The target was the bacterial ribonuclease VapC.

Target sequence: MLLDTCFCIDLMRESHKGLSGPATAKMAELKEHEISISLFTLCELRAGAELSKNPQLELRKINLLTEYVEILYPDSSFPVIYGEAEAVLREKGARIPVMDLLIGITAKAAEQAVLTRDTEHFSRIPGLVVETY

Starting minibinder sequence: MMSEETREAYRIAERILARAGDSPDARRGREIVEEYEDAFGEEDDDAFQFLVILLIAKLGRRR

Predicted starting complex, target first:
Amino acid sequence: MLLDTCFCIDLMRESHKGLSGPATAKMAELKEHEISISLFTLCELRAGAELSKNPQLELRKINLLTEYVEILYPDSSFPVIYGEAEAVLREKGARIPVMDLLIGITAKAAEQAVLTRDTEHFSRIPGLVVETY
Amino acid sequence: MMSEETREAYRIAERILARAGDSPDARRGREIVEEYEDAFGEEDDDAFQFLVILLIAKLGRRR
């Protein structure tokens, strides 16, 4: 299961609320041994932490996250998978934000489902399994 | 001072880790909990609660 950026943000925000919220509940239900994030999500989380009211706290949460999830990096197949998906999306007039495509292709290349609140965008990516929370 | 939410989080973490085996995740979890027990202020309460969420996901089948 690959966690998208919105899930990670919701999870971190919910930790201010004493272990309650929809992302927290979903995380507790995950039976998967392999929980991952993309490099692109990690980039977005670190940028958000630098812009936050308490960068040191948010960076500490990111560091904890990376202790327990696998970070998936693009390999040599990524440009091929990306290019094929982008071409399909353009042909259908169904383009999505570039960061969502980068995250979704990371999940697709790893043969993992993406866990997201934004099912509309990720569902457009051919062959990607999408789960929500 | 420690909130009730944080005290409950410590109890959950202790139960999970007491039942966990000797995996790398379990060993690292025990180290981090010990670090938190030793000194963090109210800002670190939120980070500890986040750690408990991660422990539940990786080890919580043993709760």

All structures and binding effects described here were computed, and none came from measurement.

The first candidate placed Ile12Val, Ala26Gln and Gln49Arg in the binder's first, second and third helices, respectively. The starting design had no reliably modelled position on the target, so the original residues had no assignable contacts. Checked in silico, the combination looked like a downgrade. Its placement was also uncertain, leaving no contacts to explain the loss, and the starting design remained the parent sequence.

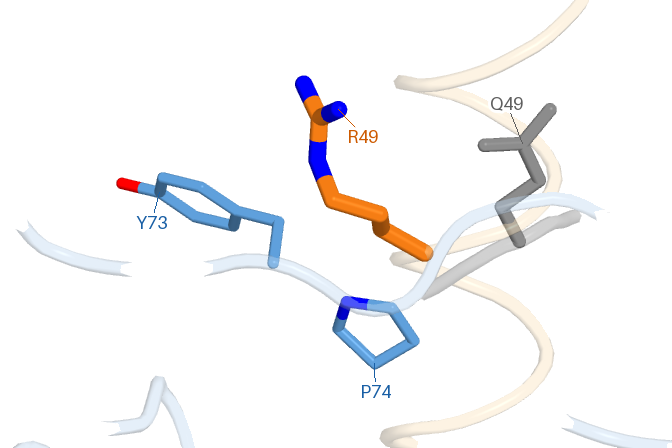
Gln49Arg near target Tyr73 and Pro74, with the old binder overlaid on the new pose, the old side chain in gray, the new one in orange and target residues in blue. Dashes in these pictures mark polar contacts in a single prediction; some don't hold up in repeat predictions, and the text doesn't count them.

The next candidate carried Arg61Pro, in the binder's C-terminal tail, where the arginine had no established partner. Predicted binding by this variant resembled that of the parent sequence. Proline removed a charge and restricted the backbone, but the binder still found no definite orientation, and the mutation was set aside.

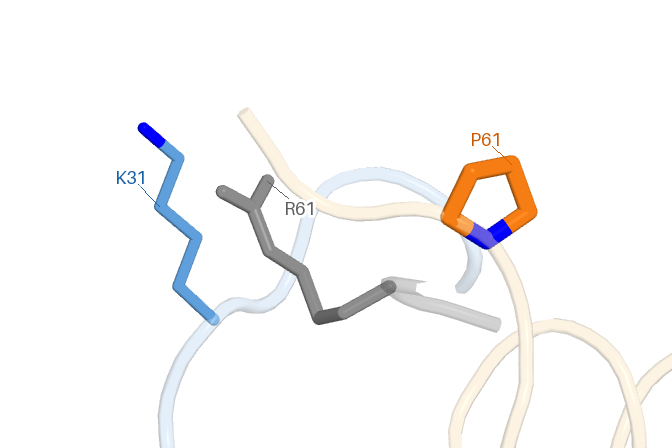
Arg61Pro, shown with target Lys31.

Asp25Leu, in the second helix, was then combined with Phe50Ile and Ala57Leu in the third, all at sites without known contacts. If the binder took on these mutations, its engagement with the target was expected to be impaired. The modelled complex remained unresolved, so no single mutation could be blamed, and all three were dropped.

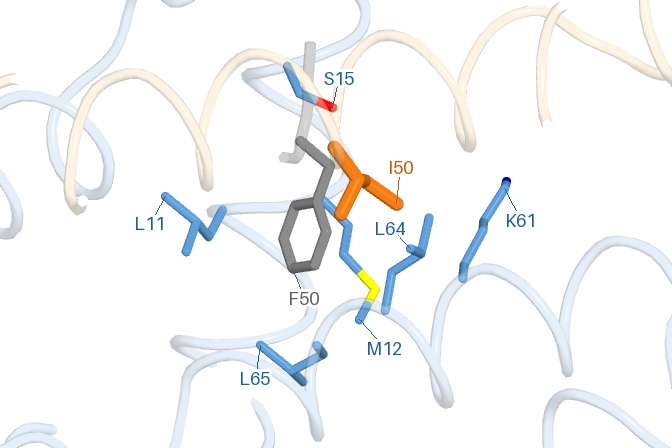
Phe50Ile, shown with target Leu11, Met12, Ser15, Lys61, Leu64 and Leu65.

Glu5Pro in the first helix came next, together with Ala47Ser and Leu54Tyr in the third, again replacing residues whose partners were unknown. On computational assessment, this candidate appeared to be a step down. No trustworthy interface emerged to account for that, although proline and serine generally favor helices less than glutamate and alanine do. The parent sequence was retained.

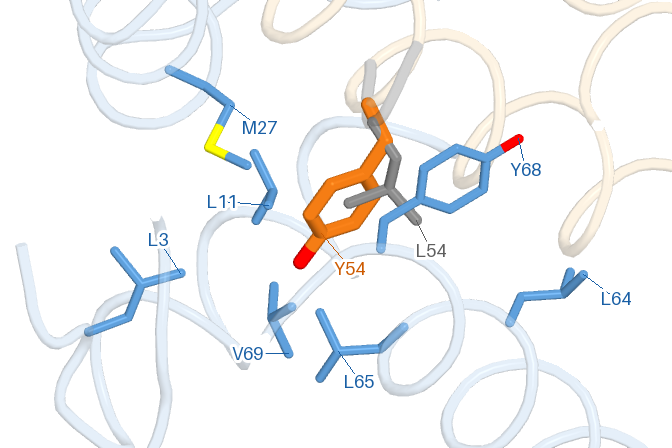
Leu54Tyr, shown with target residues including Leu11, Met27, Leu64, Leu65 and Tyr68.

Another candidate joined Ala9Met in the first helix to Leu55Ile and Ala57Leu in the third, none of which had defined contacts. Its computed binding trailed that of the parent sequence. Its position on the target was indeterminate, and it was discarded. Ala57Leu had now appeared in two unfavorable combinations, but neither isolated its effect.

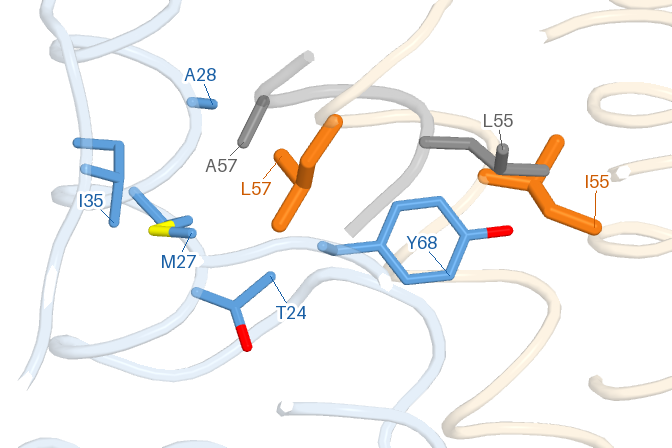
Ala57Leu and Leu55Ile, shown with target Thr24, Met27, Ala28, Ile35 and Tyr68.

Gly29Ile in the second helix, with Glu43Ile and Gln49Leu in the third, put aliphatic side chains at three sites that had no identifiable partners. With these mutations, engagement was predicted to weaken. The added hydrophobic surface produced no dependable binding mode from which to read a cause, and the parent sequence was unchanged.

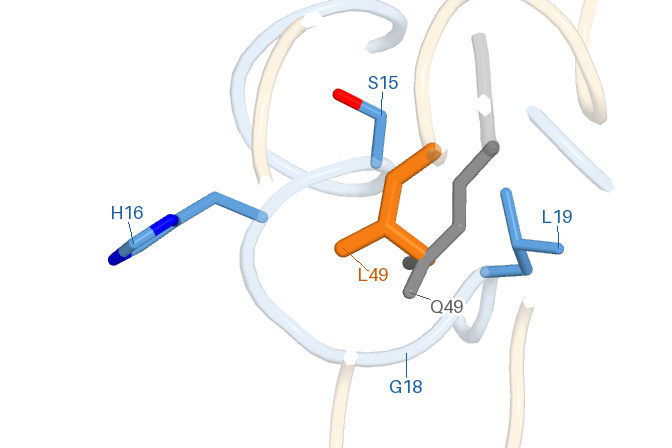
Gln49Leu, shown with target Ser15, His16, Gly18 and Leu19.

The following candidate combined Tyr36Phe in the second helix, Ala39Glu in the adjoining loop and Leu51Phe in the third helix, still without a settled picture of what the old residues touched. Evaluated in silico, it looked like an upgrade, and it became the parent sequence. The binder now had a credible placement, in which Phe36 lay against target Arg60, Glu39 formed a salt bridge with that arginine, and Phe51 packed against target Leu64 and Tyr68. Pairing a charge match with an aromatic contact on a hydrophobic patch may have fixed the orientation, although the three contributions could not be separated.

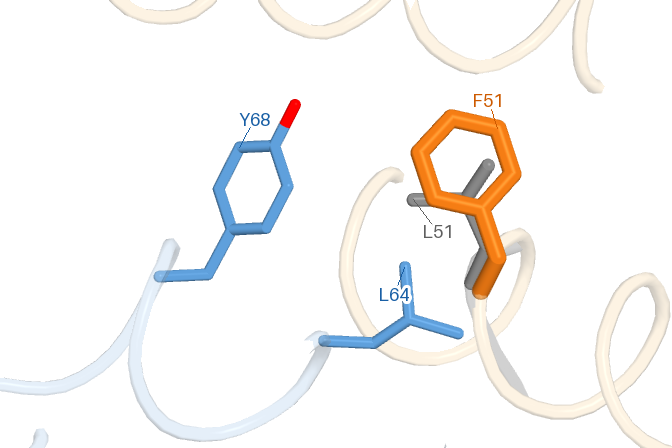
Leu51Phe, shown with target Leu64 and Tyr68.

Gln49Arg was then made alone. In the new parent sequence, this third-helix glutamine rested on target Gly18 and hydrogen-bonded to its backbone. Modelled binding by the variant far surpassed that of the parent sequence, and the mutation was carried forward. Arg49 hydrogen-bonded to the backbone of target Ser15 and His16 while packing along Gly18 and Leu19. Elsewhere, binder Glu43 gained a hydrogen bond to target Asn54, and binder Phe50 lost its packing on target Leu64.

Arginine probably suited this site because a target helix ended there, where exposed backbone carbonyls would welcome a positively charged hydrogen-bond donor. The same mutation had been part of the unfavorable first candidate, which suggested that its benefit required an already positioned binder or had been masked by the accompanying mutations.

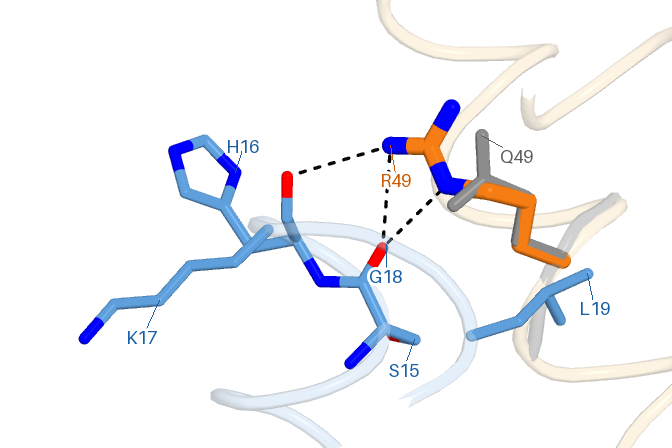
Gln49Arg, shown with target Ser15, His16, Lys17, Gly18 and Leu19.

Phe36Met and Glu39Ala next replaced two binder residues that contacted target Arg60, while Ile56Asp replaced a third-helix residue that packed on target Ala28. If the binder took on all three, its engagement was expected to be roughly preserved. Met36 and Ala39 made no persistent contacts, and binder Arg62 lost its packing on target Lys31. However, Asp56 formed a salt bridge with that lysine, and binder Glu43 and Phe50 gained packing on target Leu57 and Leu64, respectively. Gains and losses may have cancelled, and the candidate was not adopted.

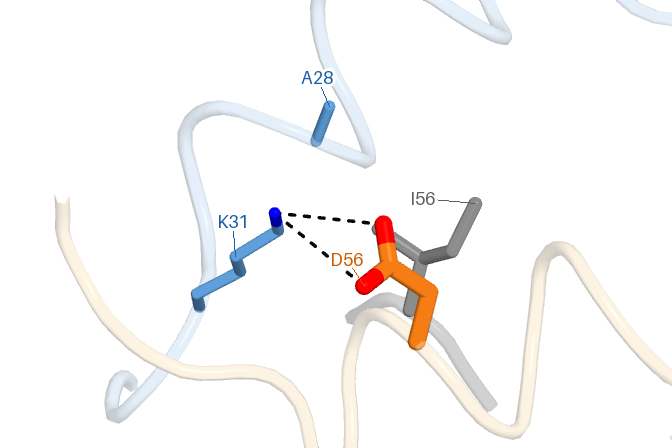
Ile56Asp, shown with target Ala28 and Lys31.

Ala57Arg altered a third-helix residue whose methyl group sat against target Met27. In the computed comparison it looked like an improvement, and it entered the parent sequence. Arg57 extended across target Met27, Leu30 and Ile35 and hydrogen-bonded to the backbone of Leu30 and His33. Binder Val52 also gained packing on target Leu19, while binder Asp25 and Gly29 lost their contacts with target Tyr68. The likely advantage was arginine's dual character, with an aliphatic stem to cover nonpolar residues and a polar tip to reach the backbone beyond them. The leucine tried earlier offered no such tip, though its different background prevented a direct comparison.

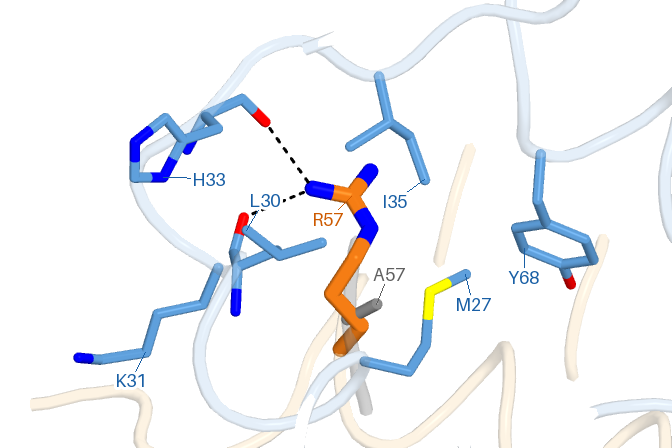
Ala57Arg, shown with target Met27, Leu30, Lys31, His33, Ile35 and Tyr68.

Ala47Gly removed a methyl group in the third helix that packed against target Arg60. Predicted binding by this variant fell short of that of the parent sequence. Gly47 only grazed target Leu57, Lys61 and Leu64. Binder Asp46 came close to the like-charged target Glu58, and binder Val52 lost its packing on target Leu19, although binder Ile53 gained packing on target Met27. Losing a snug contact and loosening the helix plausibly accounted for the decline, and alanine was kept.

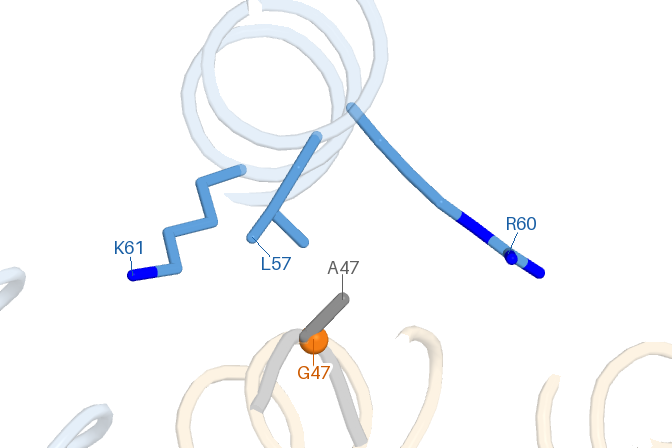
Ala47Gly, shown with target Leu57, Arg60 and Lys61.

Asp38Gln neutralized a second-helix residue that had no sustained contact with the target. With this mutation, engagement was expected to stay about the same. Gln38 likewise found no partner, consistent with a position outside the interface, and the parent sequence kept its aspartate.

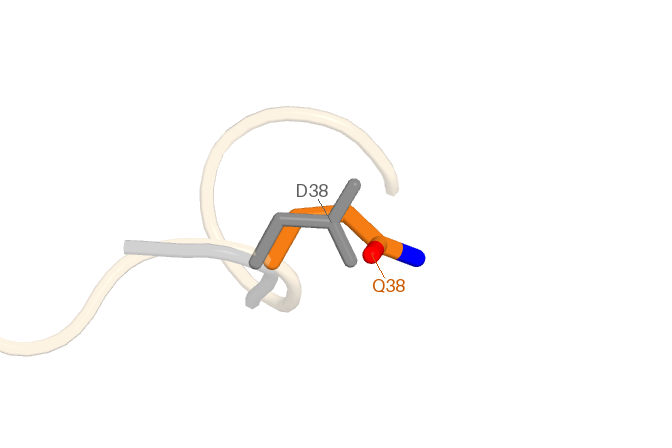
Asp38Gln, with no target residue near enough to be drawn.

Ala9Gly, Ile32Leu and Phe51Tyr then altered one residue in each binder helix. Ala9 had packed on target Leu19, Ile32 on target Tyr68, and Phe51 on target Leu64 and Tyr68. Checked in silico, the candidate looked like a severe downgrade. Gly9 scarcely reached Leu19, and Leu32 merely brushed target Leu64, Glu67 and Tyr68. Tyr51 kept the aromatic packing and added a hydrogen bond to Tyr68, while binder Glu43 and Ile53 gained packing on target Leu57 and Met27, respectively. Looser hydrophobic contacts, a glycine within a helix or the cost of burying a hydroxyl could each have outweighed those gains. None of the mutations was retained.

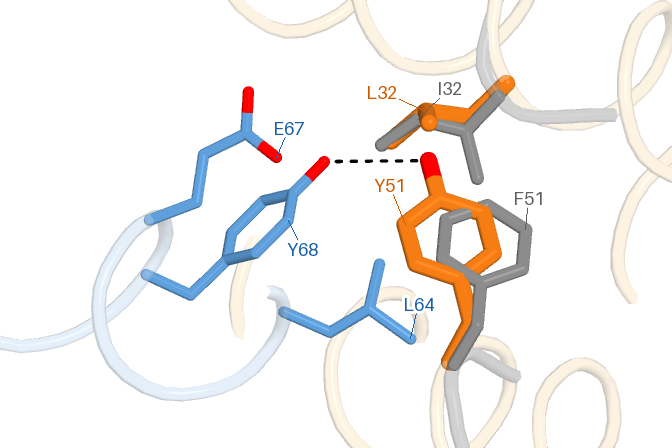
Phe51Tyr and Ile32Leu, shown with target Leu64, Glu67 and Tyr68.

The next candidate comprised Phe40Ser in the loop before the third helix, Glu43Asp within that helix and Arg61Lys in the tail. Phe40 had no steady partner, while Glu43 and Arg61 only lightly touched target Leu57 and Lys31, respectively. Computed binding exceeded that of the parent sequence, and all three mutations were adopted. Ser40 made no lasting contact, but Asp43 hydrogen-bonded to target Asn54 and packed on Leu57, and binder Lys61 lay against target Lys31 and hydrogen-bonded to its backbone. Binder Glu8 gained packing on target Leu19 as binder Val52 lost it. Binder Asp46 also lost packing on target Lys61, and binder Arg57 lost its hydrogen bond to target Leu30. The shorter side chains at positions 43 and 61 may have fitted the edges of the interface better, but no mutation was tested separately.

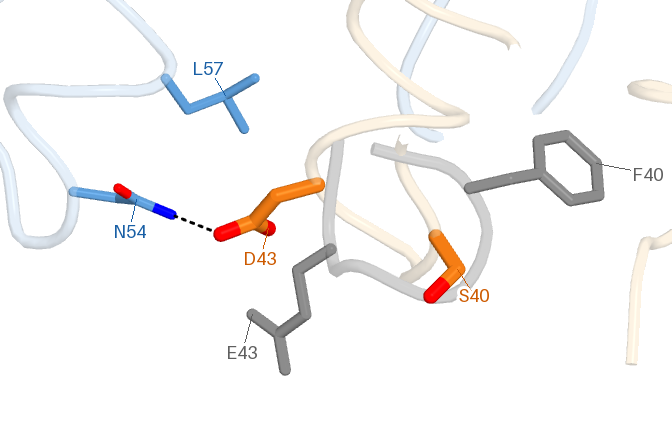
Glu43Asp and Phe40Ser, shown with target Asn54 and Leu57.

Glu4Pro and Arg7Gln in the first helix were then combined with Arg62Asp in the tail, replacing three residues that made no regular contact. If the binder took on these mutations, its engagement was predicted to change little. Pro4 and Gln7 stayed clear of the target, Asp62 came only marginally into contact with target Lys31, and binder Lys61 lost its packing on that residue. These sites appeared too peripheral to matter much, and the parent sequence stood.

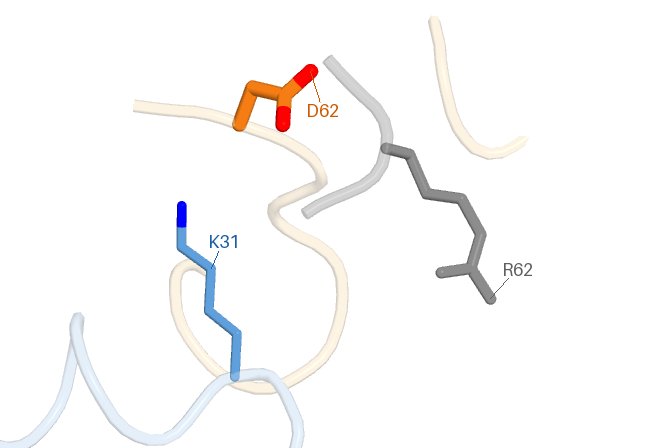
Arg62Asp beside target Lys31, with the old binder overlaid on the new pose.

Glu4Pro was also made alone, at a site near the start of the first helix where the glutamate had no stable partner. In silico, it looked like an even trade. Pro4 remained away from the target, and proline is often tolerated in the first turn of a helix. Binder Lys61 again lost its packing on target Lys31, which suggested that this contact contributed little. The mutation was not kept.

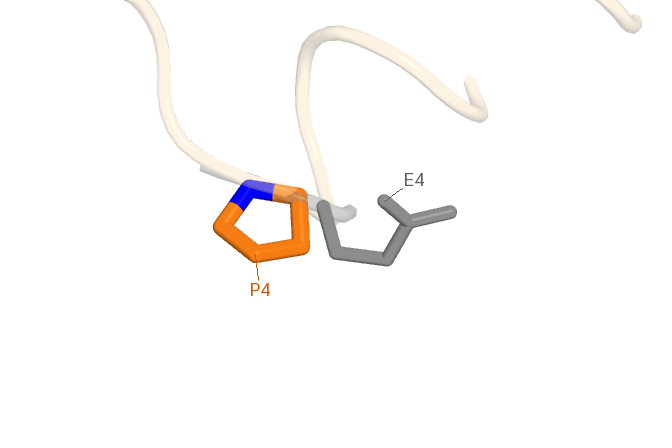
Glu4Pro, with no target residue within drawing range.

The best design overall carried Tyr36Phe, Ala39Glu, Phe40Ser, Glu43Asp, Gln49Arg, Leu51Phe, Ala57Arg and Arg61Lys. It was predicted to bind far better than the starting design, through a confidently modelled interface.

Final sequence: MMSEETREAYRIAERILARAGDSPDARRGREIVEEFEDESGEDDDDAFRFFVILLIRKLGKRR

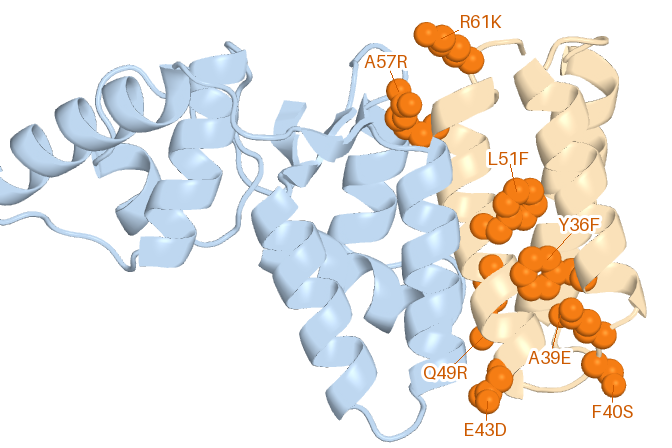
The final complex, with the target in pale blue, the binder in pale orange and side chains that differ from the starting design as orange spheres.

Taken together, the predictions favored a binder whose third helix presented a hydrophobic face to VapC. Binder Phe50, Phe51, Ile53 and Leu54, supported by Ile32, covered a surface that included target Leu11, Met12, Leu19, Leu64, Leu65 and Tyr68. The best-supported individual preferences were for arginines flanking this core, at position 49 to reach the target backbone at Ser15 and His16, and at position 57 to cross target Met27, Leu30 and Ile35 and reach the backbone of His33.

Around the rim, the models favored complementary polar residues, though these were not tested singly. Binder Glu39 and Asp44 paired with target Arg60, binder Asp46 with target Lys61, binder Arg28 with target Glu67, and binder Asp43 with target Asn54. The predictions argued against glycine in place of the closely packed Ala47 and, without separating their effects, against combining Ala9Gly, Ile32Leu and Phe51Tyr. The mutations tried at positions 4, 7, 38 and 62, outside or at the fringe of the interface, offered no expected benefit.